The target was the Phage-Barnase-EndoU-ColicinE5/D-RelE like nuclease 2 domain-containing protein, from bacteria.

Target sequence: MHLVSSKNSVPIRLTDERWMHITTGHPEVADYLYEILATIENPDVIYEGNENGLIAAKSFPELNAKFVVVIYKEVSASDGFVINAFLSSKKQEFEKKKVLWKQLT

Starting minibinder: DEFDEDFDGDDWKEIFIDLMFNIGGDDIFEIDLDRIDDADELRRILSGVPGLSEIEIRRIIRFWRRHPEEFRRRIRRFRERRRRRRRRQ

None of these binders was made or tested, so every structure and every effect on binding is a computed prediction.

The first variant combined F21->D, N22->L and R82->Y. In the binder's first helix, F21 had rested against target N50, E51 and I83, and N22 had hydrogen-bonded to target N84. R82, in the fifth helix, had hydrogen-bonded to target N50. Predicted affinity fell. The binder could not be placed reliably, but one plausible cost was trading an aromatic ring for a negative charge beside target E51.

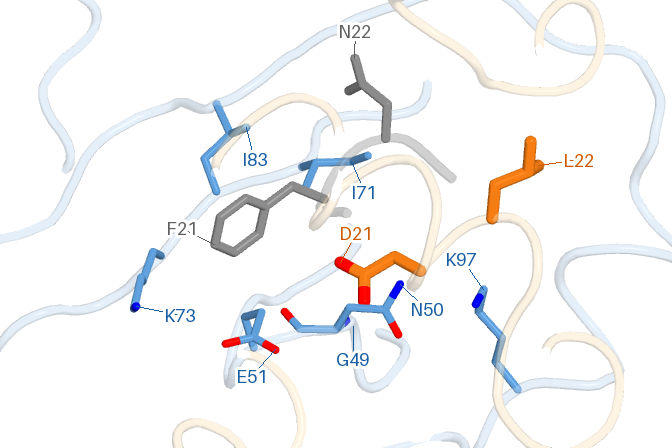
N22->L and F21->D on the earlier pose near target N50, E51 and I83, with old side chains gray, new ones orange and target residues blue. Only one of the repeated predictions is pictured each time, with dashes for its possible hydrogen bonds; only those that persist from model to model count as bonds in the text.

Back on the starting design came D18->K, L52->E and E56->T. D18, in the first helix, had hydrogen-bonded to target H21. Loop residue L52 had grazed target H26, and E56, in the fourth helix, had grazed target H21, H26 and N84. This was a poorer predicted binder. All three edits changed charge, and without a dependable pose their effects could not be separated.

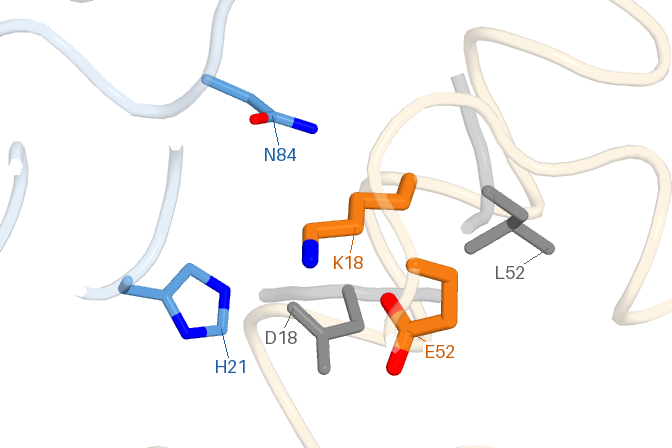
D18->K and L52->E on the earlier pose, with target H21 and N84.

The next variant carried S53->T, R81->E and R82->Y. Loop residue S53 had lain against target G25, while in the fifth helix R81 had formed a salt bridge with target E51 and R82 had bonded to target N50. Predicted affinity dropped below that of the start. No trustworthy complex emerged, though reversing the charge at binder position 81 may have turned attraction into repulsion.

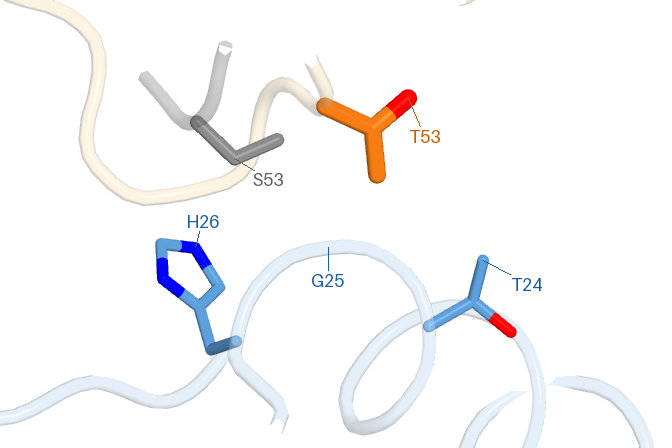
S53->T on the earlier pose, beside target T24, G25 and H26.

Then E14->R joined F21->D and R81->E. E14, in the first helix, had paired with target R18, and both F21 and R81 had contacted target E51. The result was a poorer predicted binder than the start, with an uncertain pose. Each edit could have put like charges together, so there were three suspects.

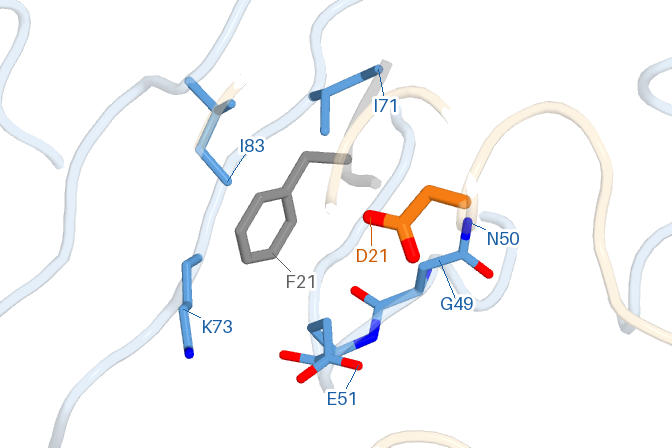
F21->D on the earlier pose, near target N50, E51 and I83.

Three neighbors in the first helix changed together in L19->Y, M20->F and F21->D. L19 had made no lasting target contact, M20 had bonded through its backbone to target N50, and F21 had met target N50, E51 and I83. Predicted affinity fell here too. The placement was unresolved, leaving both added bulk and the lost F21 ring as possible causes.

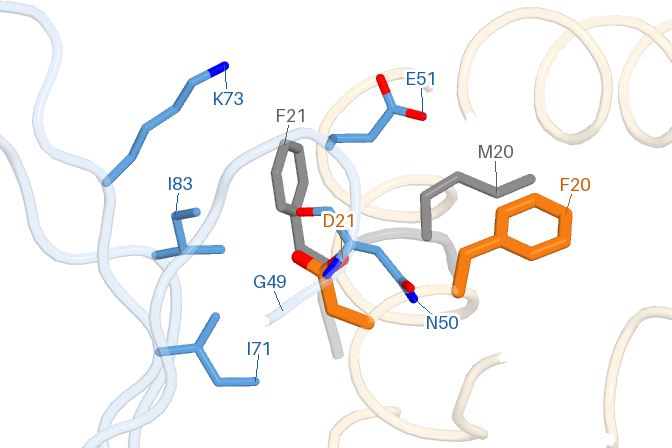
F21->D and M20->F on the earlier pose, with target N50, E51 and I83.

Another variant brought G24->H, R82->L and R86->T. G24, in the loop after the first helix, had brushed target N50 and K97. R82 had bonded to target N50, and nearby R86 had no regular partner. This was also a poorer predicted binder than the start. Its contacts could not be read with confidence, though the loop may have needed glycine's small size or flexibility.

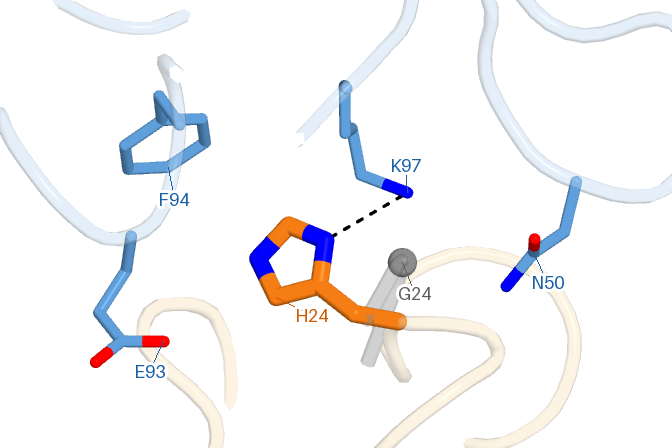
G24->H among target N50, E93, F94 and K97.

F21->D, S53->T and R82->Y were then combined, replacing the ring against target N50, E51 and I83, the serine against target G25, and the arginine bonded to target N50. Predicted affinity declined, and no reliable pose was found. Because these edits had only ever appeared in company, none could be blamed individually.

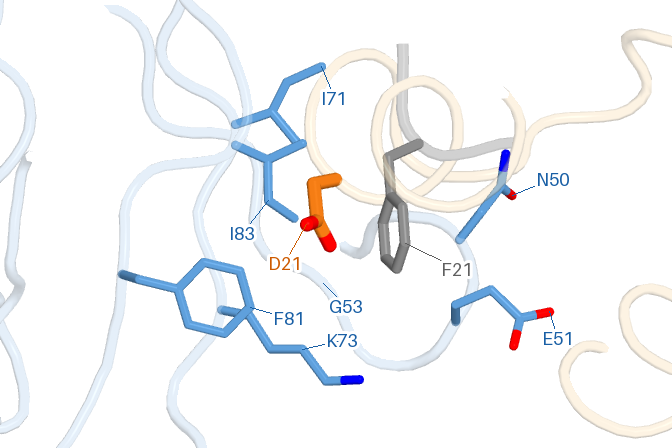
F21->D on the earlier pose, near target N50, E51, K73 and I83.

G24->N came alone, at the loop glycine that had lightly touched target N50 and K97. It was probably a poorer predicted binder, so the start remained the best design so far. No clear pose explained the result. Glycine can adopt backbone angles that most residues resist, and this single edit tentatively suggested that it mattered here.

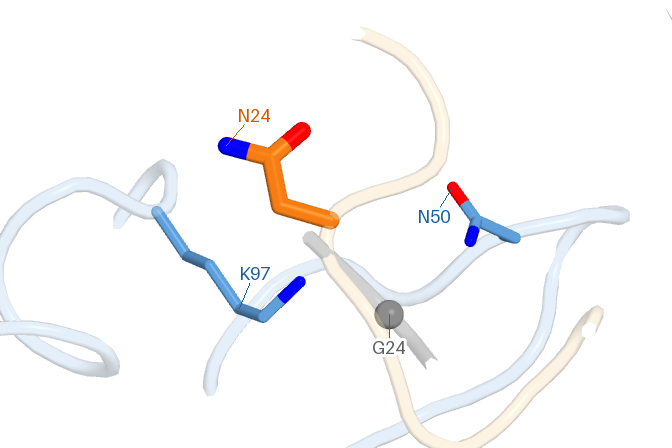
G24->N beside target N50 and K97.

Next came I15->L, L19->A and N22->V, all in the first helix. Neither I15 nor L19 had touched the target consistently, while N22 had hydrogen-bonded to target N84. Predicted affinity rose, and all three edits were carried forward.

The binder shifted on the target. V22 settled against the target's strand residues G53, I55 and I71, and its backbone bonded to that of target N50. L15 met target H21, I83 and N84, while A19 just reached the latter two. Binder G24 and F29 also engaged target N50. Binder S53 and I55 lost their packing against target G25 and T24, and one close pairing of acidic residues gave way to another. A compact, nonpolar valine plausibly suited the hydrophobic strand surface better than asparagine, but the gain belonged to the three edits together.

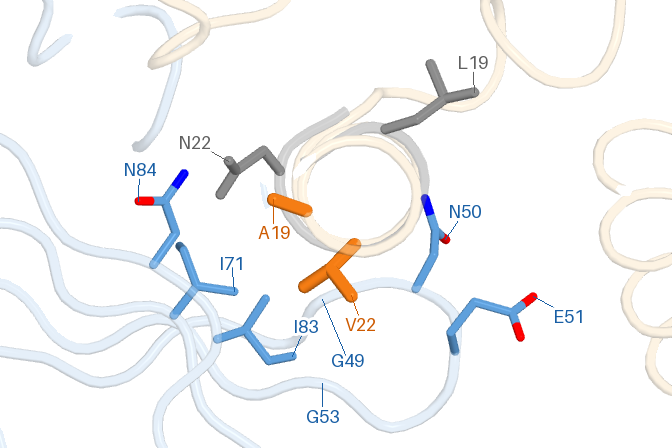
N22->V and L19->A, with the old binder laid onto the new pose, near target N50, G53, I71 and I83.

On that new background came D18->E, I23->L and F78->Y. D18 now had no steady partner. I23, at the end of the first helix, had lain against target I71 and F86 and bonded through its backbone to target K97. F78, in the fifth helix, had rested on target E51. This variant was a better predicted binder and became the best design so far.

E18 formed a salt bridge with target K73 and touched target I83, probably because glutamate reaches one carbon farther than aspartate. L23 kept the old contacts and added target I55, while Y78 stayed on target E51. Together these changes apparently outweighed binder R81 coming near the like charge of target K73.

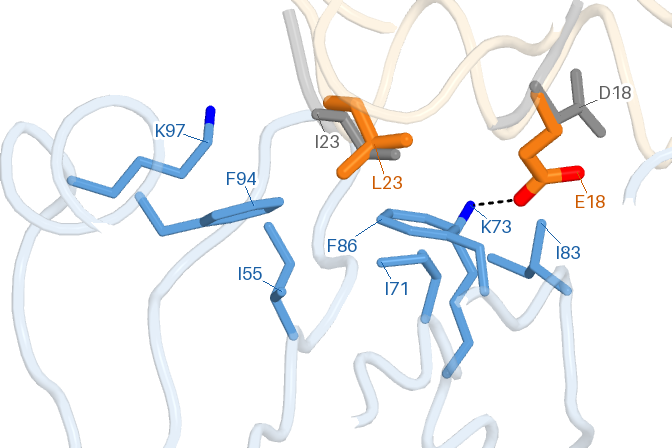
I23->L and D18->E with target I55, I71, K73, I83 and F86.

F16->L followed on its own, replacing a first-helix ring that had only skimmed target H21. Predicted affinity rose again, and the edit was kept. L16 made no persistent target contact, and some packing elsewhere disappeared, that of binder D11 with target E17 and H21 and of binder L15 with target H21. The contacts did not explain this gain.

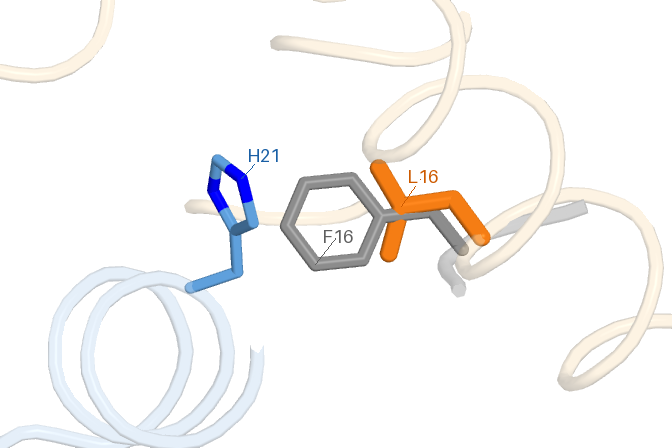
F16->L near target H21.

The next variant held F21->M, V22->N and S53->M. The backbones of F21 and V22 had bonded to target N50, the valine had sat against target G53, I55 and I71, and S53 had bonded to the backbone of target G25. Predicted affinity fell steeply, and the model could not settle on a pose. Returning a polar asparagine to the hydrophobic patch was a likely cost, although methionine at binder position 53 also gave up serine's hydroxyl.

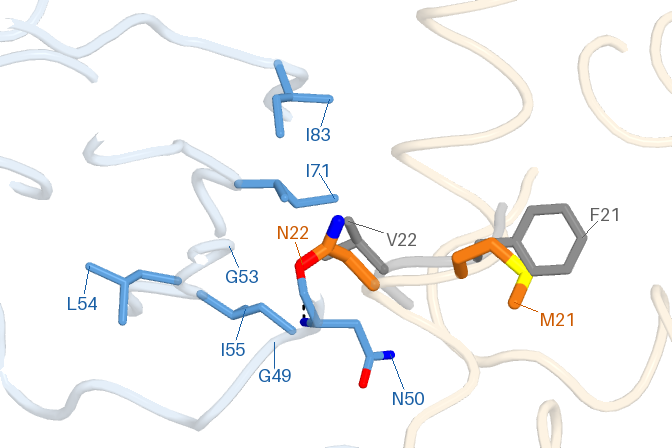
V22->N and F21->M with target N50, G53, I55 and I71.

E18->D, R81->L and R85->M altered the binder's salt bridges, from E18 to target K73 and from the fifth helix's R81 and R85 to target E51. This was a much poorer predicted binder than the best design so far. D18 still touched target I83 but no longer paired with target K73. L81 only grazed target E51, and M85 only grazed target N52. The shorter acid and the uncharged replacements had removed those charge pairs, which probably mattered as a group.

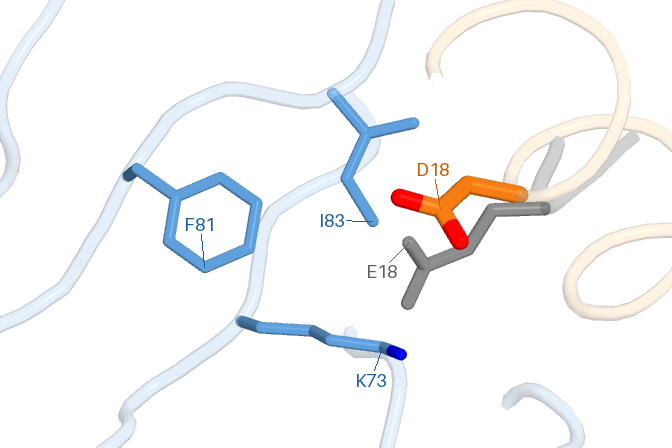
E18->D beside target K73, F81 and I83.

Then came W12->L, S53->Q and R85->H. W12, in the first helix, had leaned on target H21, S53 had bonded to the backbone of target G25, and R85 had paired with target E51. Predicted affinity dropped sharply, with no dependable structure to inspect. Glutamine may have been too long for serine's place, and histidine, shorter and mostly neutral, would be a weak substitute for arginine.

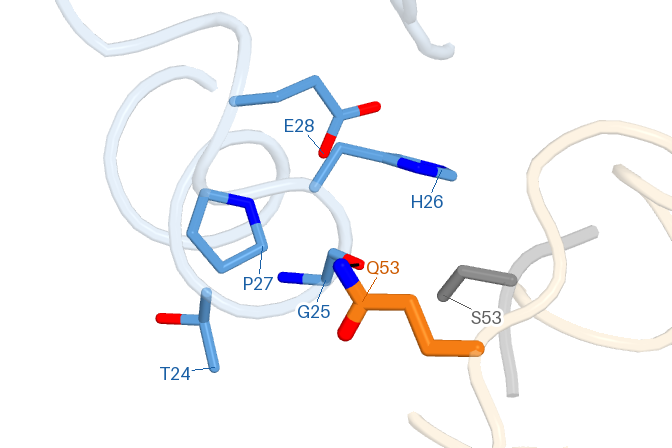
S53->Q near target G25, H26 and P27.

W12->H, G24->T and E56->S touched three separate places. W12 had contacted target H21, and the G24 backbone had bonded to target N50. E56 had lain against target G25 and H26, hydrogen-bonding to target H26 and N84. The variant was a far poorer predicted binder and could not be positioned with confidence. Branched threonine may have strained the glycine loop, and serine may have fallen short of glutamate's partners.

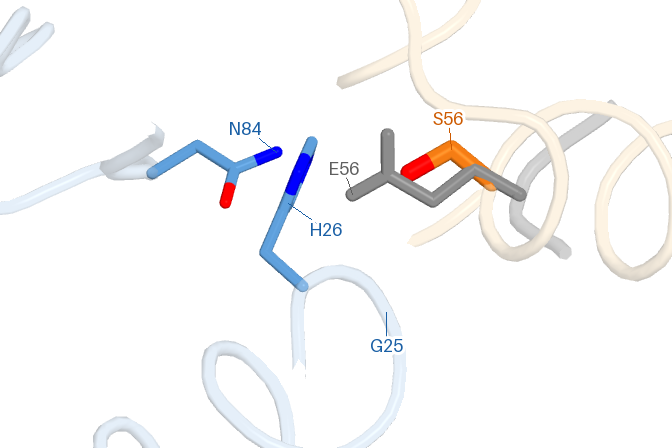
E56->S on the earlier pose, with target G25, H26 and N84.

Another variant combined L15->M, G51->P and Y78->R. L15 had touched target R18 and I83, loop residue G51 had bonded through its backbone to target H26, and Y78 had rested on target E51. Predicted affinity fell a long way. M15 lay against target R18 and H21, P51 met target F86 but lost the backbone bond, and R78 sat near the positive charge of target K73. Proline's rigid backbone, which lacks an amide hydrogen, and the new repulsion were both plausible causes.

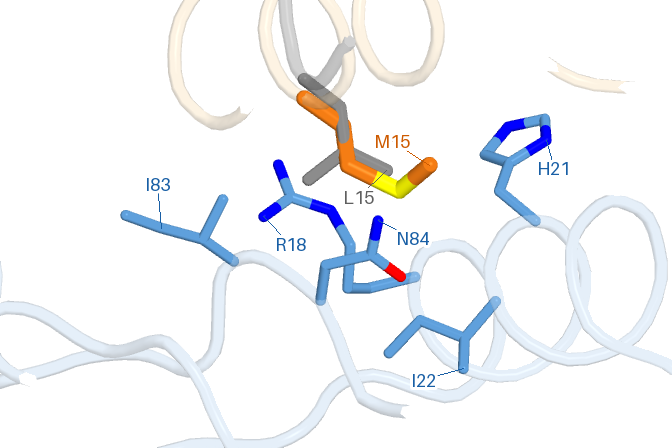
L15->M with target R18, H21 and I83.

Next were E2->D, W12->E and R73->E. Neither E2, near the binder's amino terminus, nor R73, in its fifth helix, had a regular target partner, while W12 had leaned on target H21. This was a better predicted binder, and all three edits were carried forward.

E12 kept the contact with target H21 and added a salt bridge to target R18, though binder L15 lost touch with target I83. D2 and E73 made no lasting target contact. The new charge pair was the most visible explanation, but the other edits could have contributed through the binder's fold or overall charge.

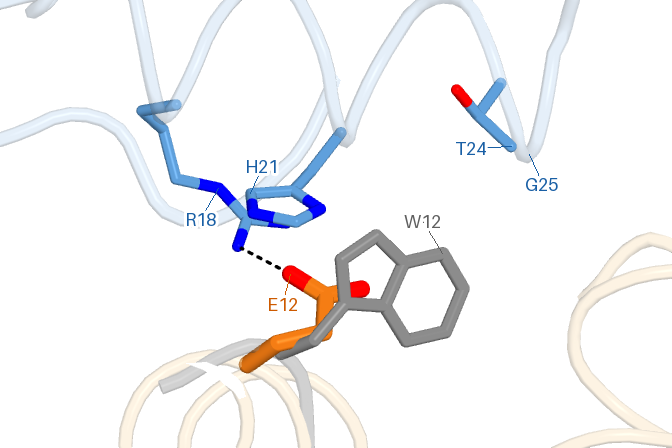
W12->E beside target R18 and H21.

E12->Q, I55->M and R82->A followed. E12 had paired with target R18 and touched target H21. Binder I55, in the fourth helix, had lain against target G25 and P27, and R82 now only brushed target N50 and E51. Predicted affinity fell relative to the best design so far.

Q12 touched target E17, R18 and H21, but held that arginine by a hydrogen bond in place of the salt bridge. M55 kept target G25 and lost target P27, and A82 had no steady contact. Binder L15 and V22 gained contact with target F81 and G49, respectively, which apparently did not make up for the lost charge and fit.

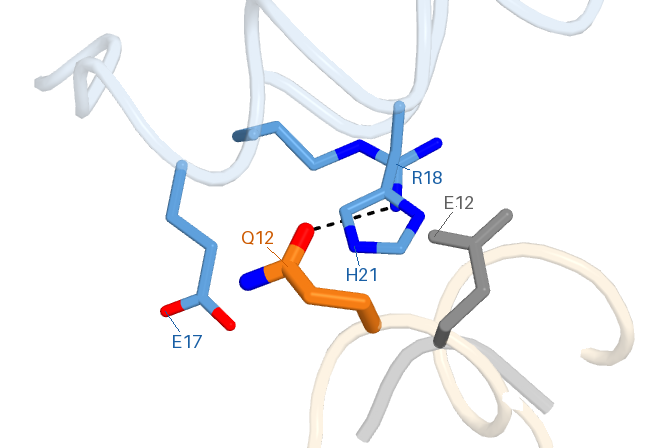
E12->Q with target E17, R18 and H21.

F21->D, L23->F and R82->Y were then tried together. The F21 backbone had bonded to target N50. L23 had nestled against target I71 and F86, its backbone bonded to target K97, and R82 had skimmed target N50 and E51. This was a much poorer predicted binder, with no reliable placement. Phenylalanine may have crowded leucine's site, and aspartate at binder position 21 again accompanied a loss, though it was never tried alone.

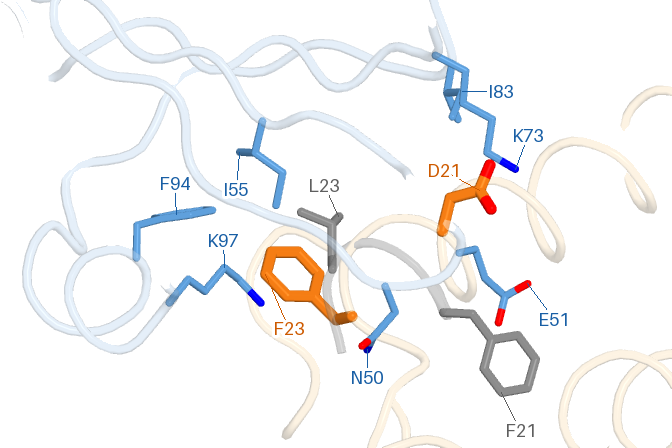
L23->F and F21->D on the earlier pose, near target N50, E51, I55 and K97.

The best design overall carried E2->D, W12->E, I15->L, F16->L, D18->E, L19->A, N22->V, I23->L, R73->E and F78->Y. It was a far better predicted binder than the start, and its interface was modelled with confidence.

Final sequence: DDFDEDFDGDDEKELLIEAMFVLGGDDIFEIDLDRIDDADELRRILSGVPGLSEIEIRRIIRFWRRHPEEFRERIRRYRERRRRRRRRQ

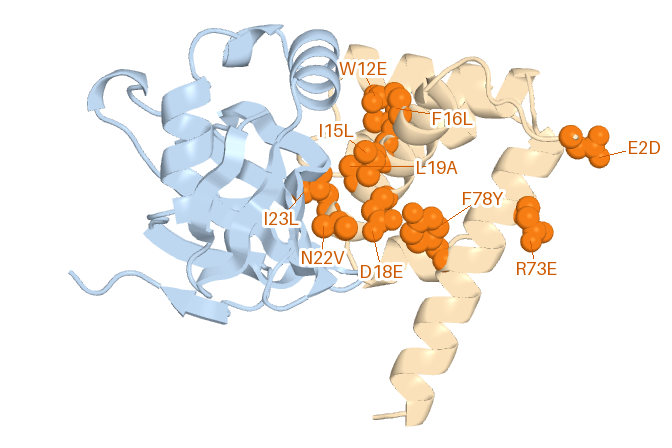
The whole final complex, with the target pale blue, the binder pale orange and side chains that differ from the start as orange spheres.

So what did this target want from a binder? At the center, the predictions favored modestly sized hydrophobic side chains: valine at binder position 22 against target G53, I55 and I71, and leucine at 23 against target I71 and F86. Around them, the backbone of binder residues 21, 22 and 24 bonded to target N50, and that of 23 to target K97.

Beyond that patch, the predictions favored complementary charges, with glutamate at binder position 12 for target R18, glutamate at 18 for target K73, and arginines at 81 and 85 for target E51, which also met an aromatic ring at binder position 78. Along target G25, H26 and P27, the best design kept a flexible G51, a small polar S53, a nonpolar I55 and a hydrogen-bonding E56. Leucine was favored over phenylalanine at binder position 16, for no evident reason.

The predictions went against variants that put aspartate at binder position 21, asparagine at 22 or a bulky ring at 23, that replaced the glycines at 24 and 51 or the serine at 53, or that shortened, neutralized or reversed the salt-bridging residues. Most of those edits came in groups, so the case against any one of them was weaker than the overall pattern of compact hydrophobic packing, intact loops and matched charges.